Engineer: How does a nanobody grip a surface where greasy side chains lie among charged groups and exposed backbone? That is the problem at this site on the peptidase C39 domain of LtxB, the leukotoxin export ATP-binding protein.

The target is: QKNTNLALQALEVLAQYHNISINPEEIKHKFDIDGHGLNQTKWLLAAKSLGLKVRTANKTVDRLPFLHLPALAWRDDGEHFILLKIDQETDRYLIFDLIQKNPIVLDKNEFEERYQSKVILI

The starting nanobody is: QLQLVESGGGLVQAGGSMRLSCAASGTSPASSMGWHRQAPGKQRELVAKIFEFLKLYDDSVKGRFTISRDNTKNTVYLQMNSLKVEDTAVYYCAAWILTRRTLVYWGQGTQVTVSS

Computed backbone of the complex, before any changes:
């Protein structure tokens, strides 16, 4: 089985939202030189090299509805996910799960269990 | 509920092309659709998946296979070019319905055989 770099997969997905097609092997070769995957610094460098305007931010859940989405929710354990939409009327969060490669609807409690208050804005 | 009807499989020579189709019918719209394949003695593996305009491919098929979707017909297509013998497998259409518990529906599968 391919050991999927979730940060790299996130970049591929987010680039598509911005009409950028990437070659994941080229990105891996350029930015994952030591084979440890894309840490946040390398992710930002890779994204900037593609022309994306990215910045990190710490945001509480209550501040997320005011952001331009999609955004990358960064996790310290590497299980990052993409926040696609928030339905404030129902307190439901549409995310893209990078492991399952599928959208998932979470309620507020489920989202708060995953979310670590760190986002990369694009 | 969804029912998935696949078509388009068969025998093709290496280097050739083939197009698979999968029409979904039912009362619930699929959020994602895609294709998996299972070669003899191997586990079923994802080939391609489409969600809205996002397209995801297994590395072994990137550049050769293209997934597309016609939402008006609730149909997904897999265009397979530059086919290789190792692409030989039963190809299964899959559709996911977006719920609190992700539901997946599978087609019956269609055999794709690539001869050298």
């Amino acid at each position: 089985q391919k050991n999927t770099n979730l940060a790299l997969q996130a970049l591929e997905v987010l680039a598509q939202y911005h009409n950028i097609s990437i070659n994941p092997e080229e990105i891996k070769h350029k930015f994952d030189i030591d084979g440890h995957g894309l840490n946040q610094t390398k992710w930002l460098l890779a994204a900037k090299s593609l022309g994306l305007k990215v910045r990190t931010a710490n945001k509480t859940v209550d501040r997320l509805p005011f952001l331009h989405l999609p955004a990358l929710a960064w996790r310290d354990d590497g299980e990052h996910f993409i926040l696609l939409k928030i339905d404030q009327e129902t307190d439901r969060y549409l995310i893209f799960d990078l492991i399952q490669k599928n959208p998932i609807v979470l309620d507020k409690n489920e989202f708060e269990e995953r979310y670590q208050s760190k986002v990369i804005l694009i | 509920q969804l029912q998935l009807v696949e078509s388009g499989g068969g025998l093709v020579q290496a280097g050739g092309s083939m197009r698979l189709s999968c029409a979904a019918s039912g009362t619930s719209p699929a959020s994602s659709m895609g294709w998996h394949r299972q070669a003899p003695g191997k586990q079923r593996e994802l080939v391609a998946k489409i969600f809205e305009f996002l397209k995801l491919y297994d590395d072994s098929v990137k550049g050769r296979f293209t997934i597309s979707r016609d939402n008006t017909k609730n149909t997904v297509y897999l265009q397979m070019n530059s086919l290789k013998v190792e692409d030989t497998a039963v190809y299964y259409c899959a559709a996911w319905i977006l719920t609190r518990r992700t539901l997946v529906y599978w087609g019956q599968g269609t055999q794709v055989t690539v001869s050298s």

Analyst: Every structure and outcome here comes from computation, not from an assay. Numbering is sequential along each chain, with no antibody scheme.

Engineer: What is your best estimate for Thr102Pro in the binder: does it strengthen, weaken or preserve binding?

Analyst: Preserves it, by this estimate. This CDR3 threonine only grazes target Asn102, and proline finds no lasting partner, so there seems little at stake. The starting design stays.

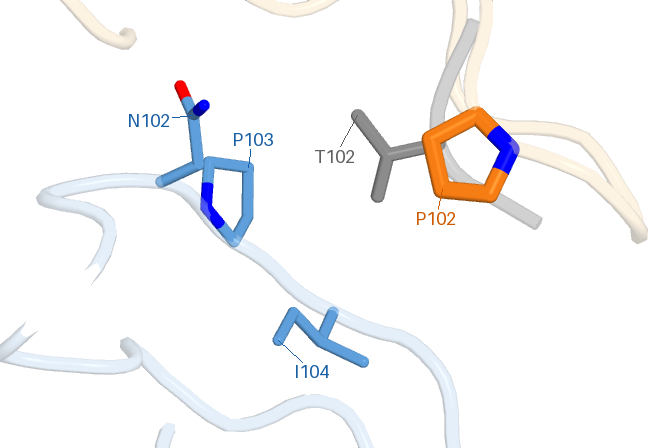
Thr102Pro near target Asn102, Pro103 and Ile104, with the old side chain gray, the new one orange and target residues blue. Only one of the repeated predictions is pictured each time, with dashes for its possible hydrogen bonds; the text follows the consensus of the predictions, so the two can differ.

Engineer: Is the binder improved by Ala30Asp + Leu98Pro + Leu103Lys?

Analyst: It appears not; predicted binding worsens. In CDR3, Leu98 lies against target strand residues Leu94, Pro103, Ile104 and Val105, while proline keeps only Pro103. In CDR1, Asp30 gains a salt bridge to target Lys85, and binder position 103 stays unengaged. The lost packing may outweigh the new charge pair, but the edits cannot be separated.

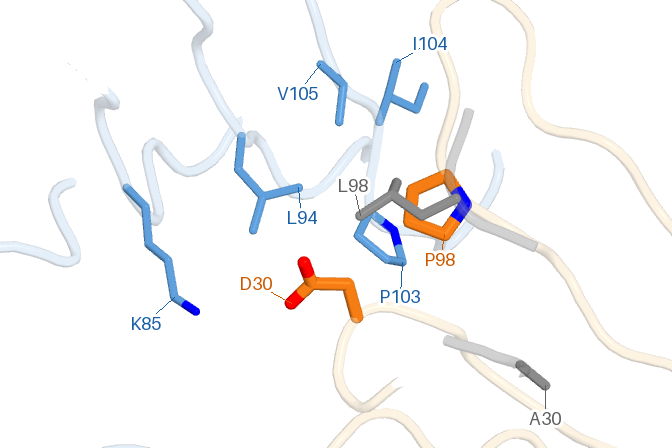
Leu98Pro and Ala30Asp with target Lys85, Leu94 and Pro103 through Val105.

Engineer: I only have budget for mutants that improve binding. Does Phe53Ser + Leu98Ile + Arg100Asn qualify?

Analyst: It doesn't; predicted binding is flat. In CDR2, Ser53 gives up most of phenylalanine's contact with target Gln16 and Tyr17. Ile98 retains target Leu94 and Pro103. Asn100 loses arginine's salt bridges to target Asp107 and Glu110, but swaps a like-charge encounter with target Arg92 for a backbone hydrogen bond. The gains and losses may cancel.

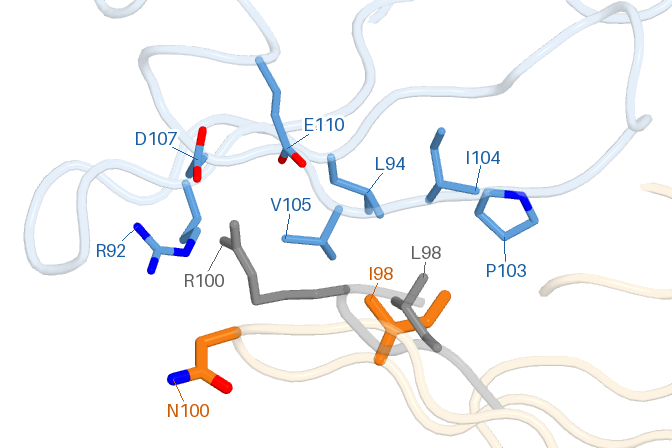
Leu98Ile and Arg100Asn with target Arg92, Leu94, Pro103, Asp107 and Glu110.

Engineer: Is Leu98Pro + Thr99Arg + Arg100Lys an improvement over the best design so far?

Analyst: No, it's a predicted step backward. Pro98 again reaches only target Pro103, and Lys100 pairs with target Asp107 but no longer Glu110. Arg99 adds a main-chain hydrogen bond with target Val105, which threonine merely brushes, but that apparently fails to compensate. We keep the starting design.

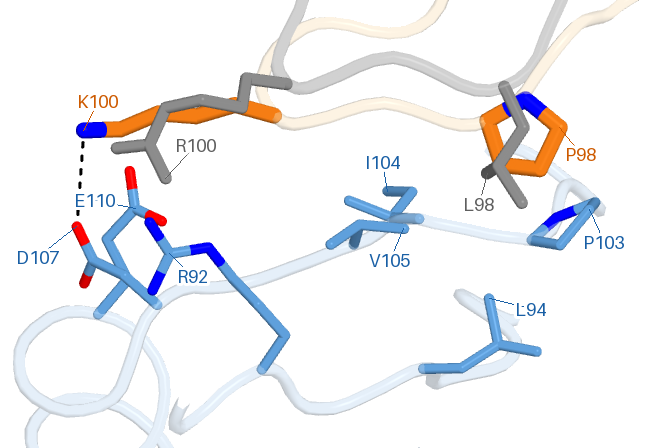
Leu98Pro and Arg100Lys with target Leu94, Pro103, Val105, Asp107 and Glu110.

Engineer: My colleague thinks the Leu56Phe mutant binds more poorly. What is your opinion?

Analyst: The prediction agrees with your colleague. This CDR2 leucine rests on target Phe96 and Lys101, and phenylalanine also reaches target Val13. However, binder Lys49 loses its hydrogen bond to the target's Lys101 backbone, and binder Leu54 and Leu98 each lose some packing. In this design, the ring may unsettle the surrounding fit.

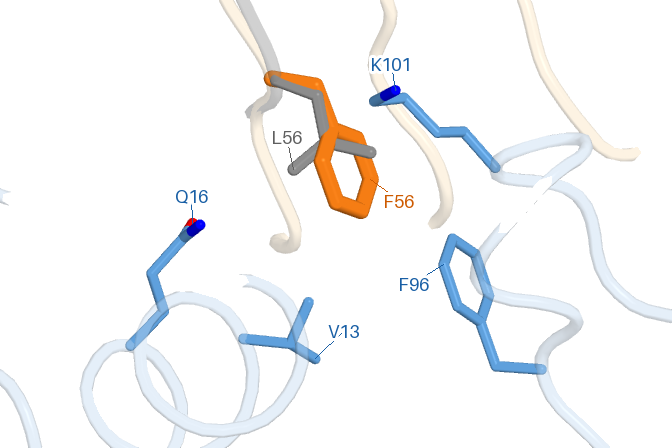
Leu56Phe with target Val13, Gln16, Phe96 and Lys101.

Engineer: Would you estimate that Leu56Phe + Thr99Arg strengthens, weakens or preserves binding?

Analyst: Preserves it, by this estimate, so the start still stands. Phe56 again adds target Val13, while binder Leu54 leaves target Phe96 and binder Lys55 loses its backbone bond to target Gln16. Comparison with the previous mutant suggests that Arg99 offsets the ring's cost. Its contacts don't show how, since it only skims target Val105, as threonine does.

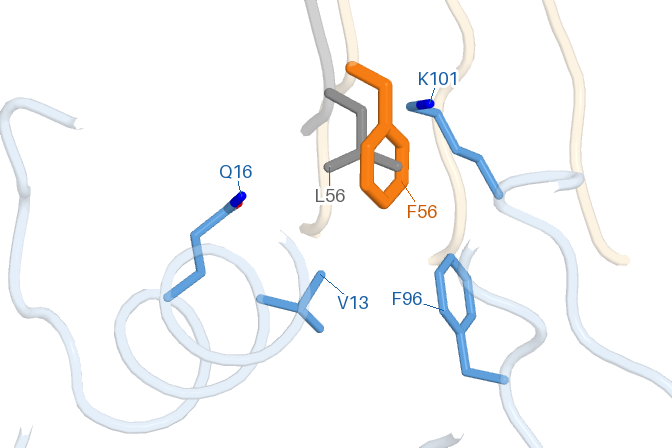
Leu56Phe in this mutant, beside target Val13, Gln16, Phe96 and Lys101.

Engineer: Does Leu98Pro + Arg100Lys + Val104Ala improve the binder?

Analyst: It appears so; predicted binding rises, and this becomes the best design so far. Pro98 lacks leucine's contact with target Leu94, but here it sits on target Pro103 and Ile104 and pairs backbone to backbone with Val105. Binder Trp96 also gains a hydrogen bond to the target's Pro103 backbone. Lys100 sheds both arginine's salt bridges and its proximity to target Arg92, and binder position 104 has no steady contact either way.

Since Pro98 also appears in two mutants predicted to be weaker, I infer that this combination seats the loop better along the strand. No single edit can take the credit.

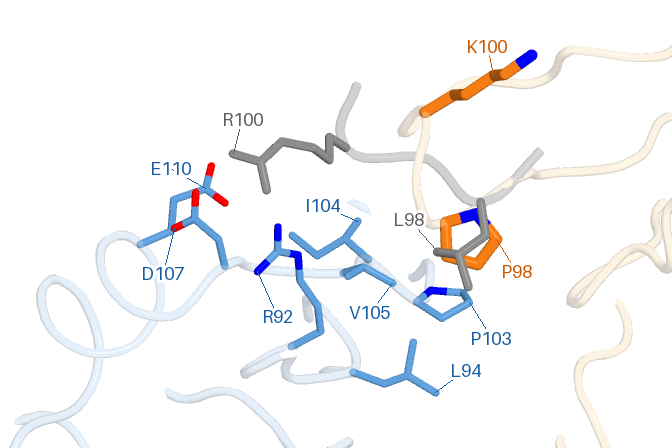
Leu98Pro and Arg100Lys with target Arg92, Pro103 through Val105, Asp107 and Glu110.

Engineer: Building on that design, does Phe53Val + Leu56Phe + Thr102Pro qualify for my budget?

Analyst: It qualifies; computed binding goes up, and all three edits carry forward. Val53 keeps the contact with target Tyr17. Leu56 sits only loosely against the target in this background, whereas Phe56 nestles against target Val13, Phe96 and Lys101. Pro102 meets target Ile104, where threonine has no partner. Neither Leu56Phe nor Thr102Pro helps the starting design alone, so any benefit from their nonpolar packing probably depends on the surrounding edits.

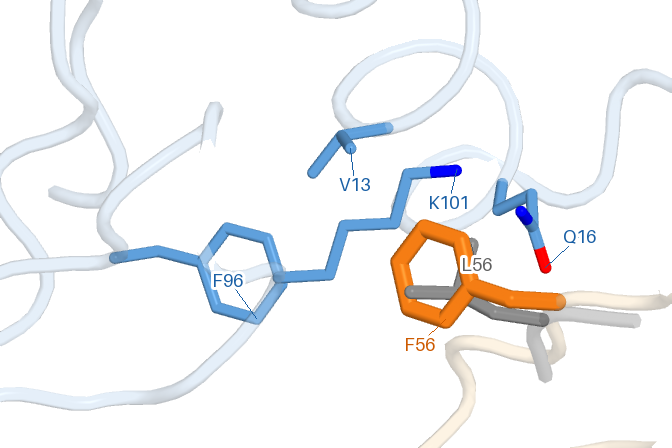
Leu56Phe among target Val13, Gln16, Phe96 and Lys101.

Engineer: Is Thr99Arg by itself an improvement over the best design so far?

Analyst: Yes, a slight predicted improvement, and it is kept. Both residues only brush target Ile104 and Val105. The neighboring binder Lys100 gains a main-chain hydrogen bond with target Val105, so the effect may come through the loop's shape.

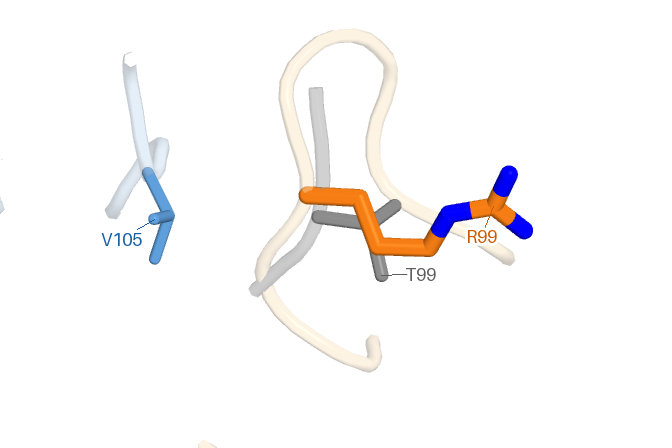
Thr99Arg beside target Val105.

Engineer: Is it true, as my colleague suspects, that Lys49Trp + Leu54Trp + Phe56Trp binds more poorly?

Analyst: Yes, far more poorly in the prediction. In CDR2, Lys49 hydrogen-bonds to target Asn102 and the backbone of Gln100 and Lys101. Tryptophan trades those bonds for packing against target Leu84, Phe96 and Pro103. Trp54 gains target Leu84 and a bond to the Val13 backbone but loses Gln16, while Trp56 loses target Val13. The nanobody docks differently, suggesting that the original arrangement cannot hold all three bulky rings.

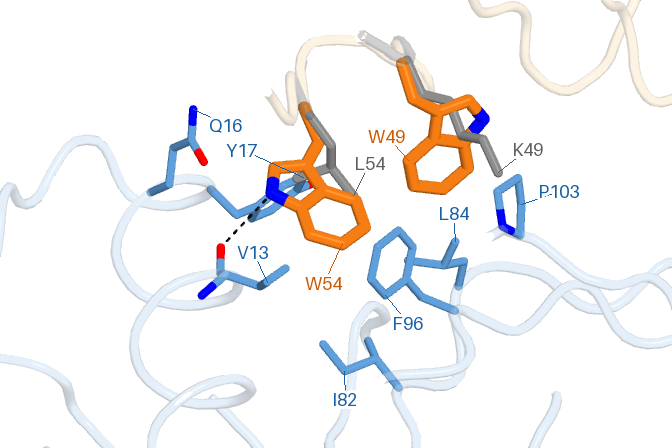
Leu54Trp and Lys49Trp with target Val13, Tyr17, Leu84, Phe96 and Pro103, the old binder laid onto the new pose.

Engineer: What is your estimate for Leu54Thr + Phe56Tyr + Lys100Arg: stronger, weaker or unchanged?

Analyst: Much weaker, by this estimate. Leu54 covers target Val13, Gln16, Tyr17 and Phe96, but threonine holds only Val13. Tyr56 keeps target Lys101 and loses Val13 and Phe96. Arg100 retains the bond to the target's Val105 backbone and the salt bridge that lysine now makes with target Glu110, but approaches the positive target Arg114. Putting hydroxyl groups against a greasy patch is a plausible cause, perhaps compounded by repulsion.

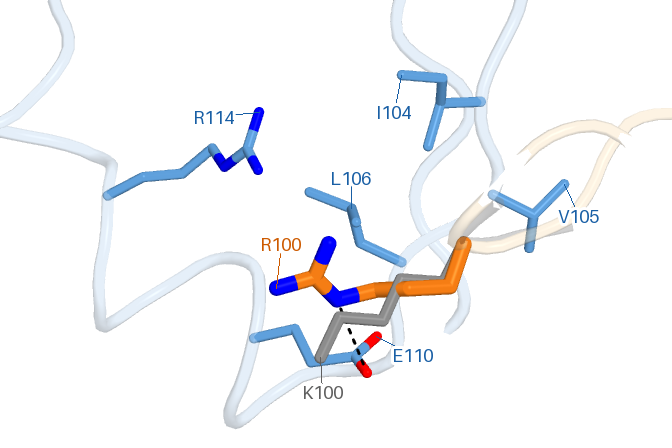
Lys100Arg with target Val105, Glu110 and Arg114.

Engineer: Is the binder improved by Phe56Trp + Pro98Trp + Lys100Met?

Analyst: It appears not; modelled binding worsens. The binder shifts, and Trp98 leaves target Pro103 to spread over a patch including Lys85, Arg92, Leu94 and Val105. Trp56 and Met100 have no stable contacts, and binder Lys49 loses its bonds to the target backbone. The broad new contact seems not to repay the lost anchors.

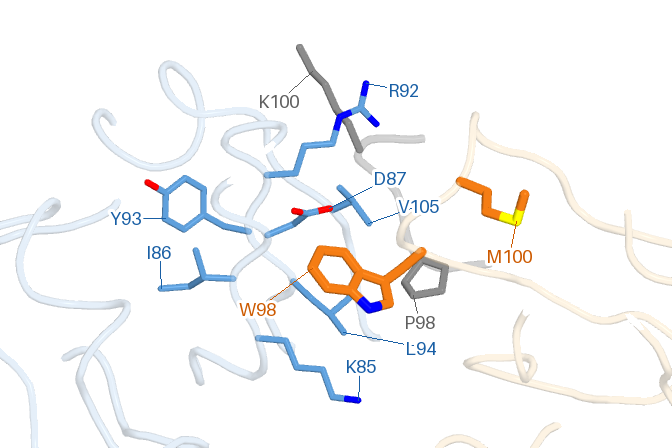
Pro98Trp and Lys100Met with target Lys85, Arg92, Leu94 and Val105, the old binder laid onto the new pose.

Engineer: Does Phe51Leu earn a place in my budget?

Analyst: It doesn't; predicted binding falls sharply. This CDR2 ring spans target Leu84, Phe96 and Pro103, and leucine misses Leu84. Hydrogen bonds from binder Ser32 to target Asn102 and from binder Lys49 to the target's Gln100 backbone also vanish. As this edit stands alone, the ring likely both fills the patch and positions its neighbors. Phe51 stays.

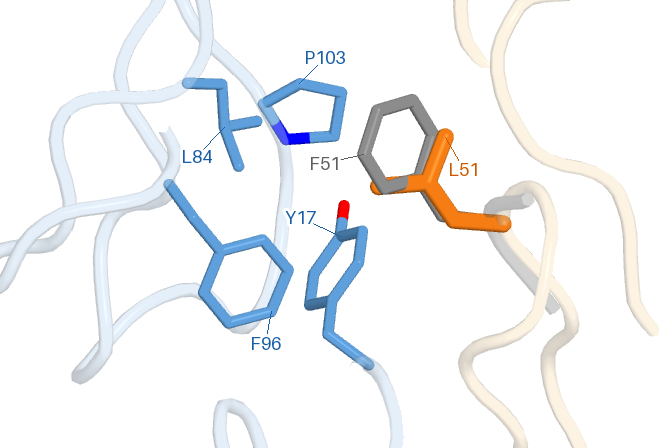
Phe51Leu with target Tyr17, Leu84, Phe96 and Pro103.

Engineer: Is Ser28Val + Ala30Asn an improvement over the best design so far?

Analyst: Yes, a slight one by prediction, and both CDR1 edits are kept. Where alanine makes no lasting contact, Asn30 hydrogen-bonds to target Lys85 and leans on target Leu94. Binder position 28 remains unengaged, so Asn30 is the likelier contributor, though nothing isolates it.

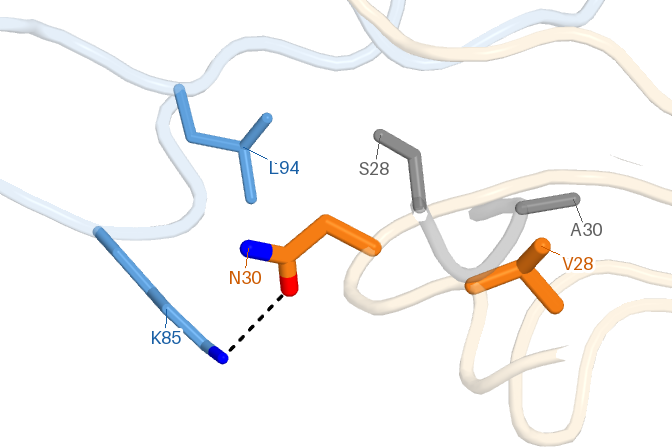
Ala30Asn and Ser28Val with target Lys85 and Leu94, the old binder laid onto the new pose.

Engineer: Which design is best overall?

Analyst: That last mutant, which carries Ser28Val + Ala30Asn + Phe53Val + Leu56Phe + Leu98Pro + Thr99Arg + Arg100Lys + Thr102Pro + Val104Ala. It is predicted to bind far better than the start, with a confidently modelled interface.

Its sequence is: QLQLVESGGGLVQAGGSMRLSCAASGTVPNSSMGWHRQAPGKQRELVAKIFEVLKFYDDSVKGRFTISRDNTKNTVYLQMNSLKVEDTAVYYCAAWIPRKRPLAYWGQGTQVTVSS

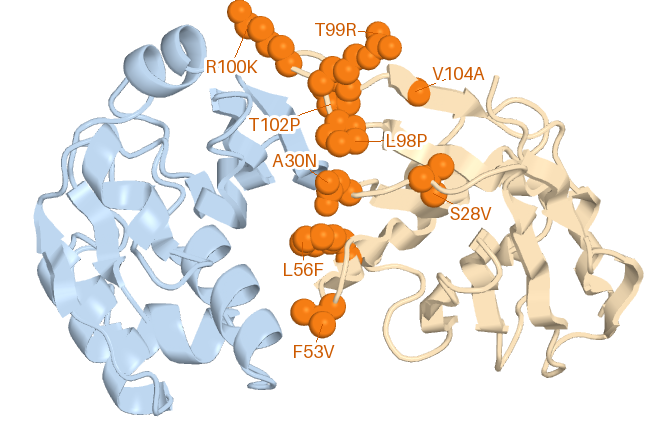
The final complex, with the target pale blue, the binder pale orange and side chains that differ from the start as orange spheres.

Engineer: So what does this target want from a binder?

Analyst: The predictions favor a nonpolar CDR2 core over target Val13, Tyr17, Leu84, Phe96 and Pro103. That means phenylalanine at binder position 51, the clearest case, leucine at 54 and, alongside the revised CDR3, phenylalanine at 56. Position 53 tolerates something smaller. Beside this core, binder Lys49 and Ser32 supply hydrogen bonds around target Asn102, and binder Asn30 reaches target Lys85.

They also favor a CDR3 that follows the target strand from Pro103 to Val105, with binder Pro98 and Pro102 providing packing and binder Lys100 bonding to the target's backbone and Glu110. These residues are best judged in combination. The changes to avoid, by these predictions, are shrinking binder Phe51 to leucine, making positions 54 and 56 more polar together, and crowding the interface with several tryptophans.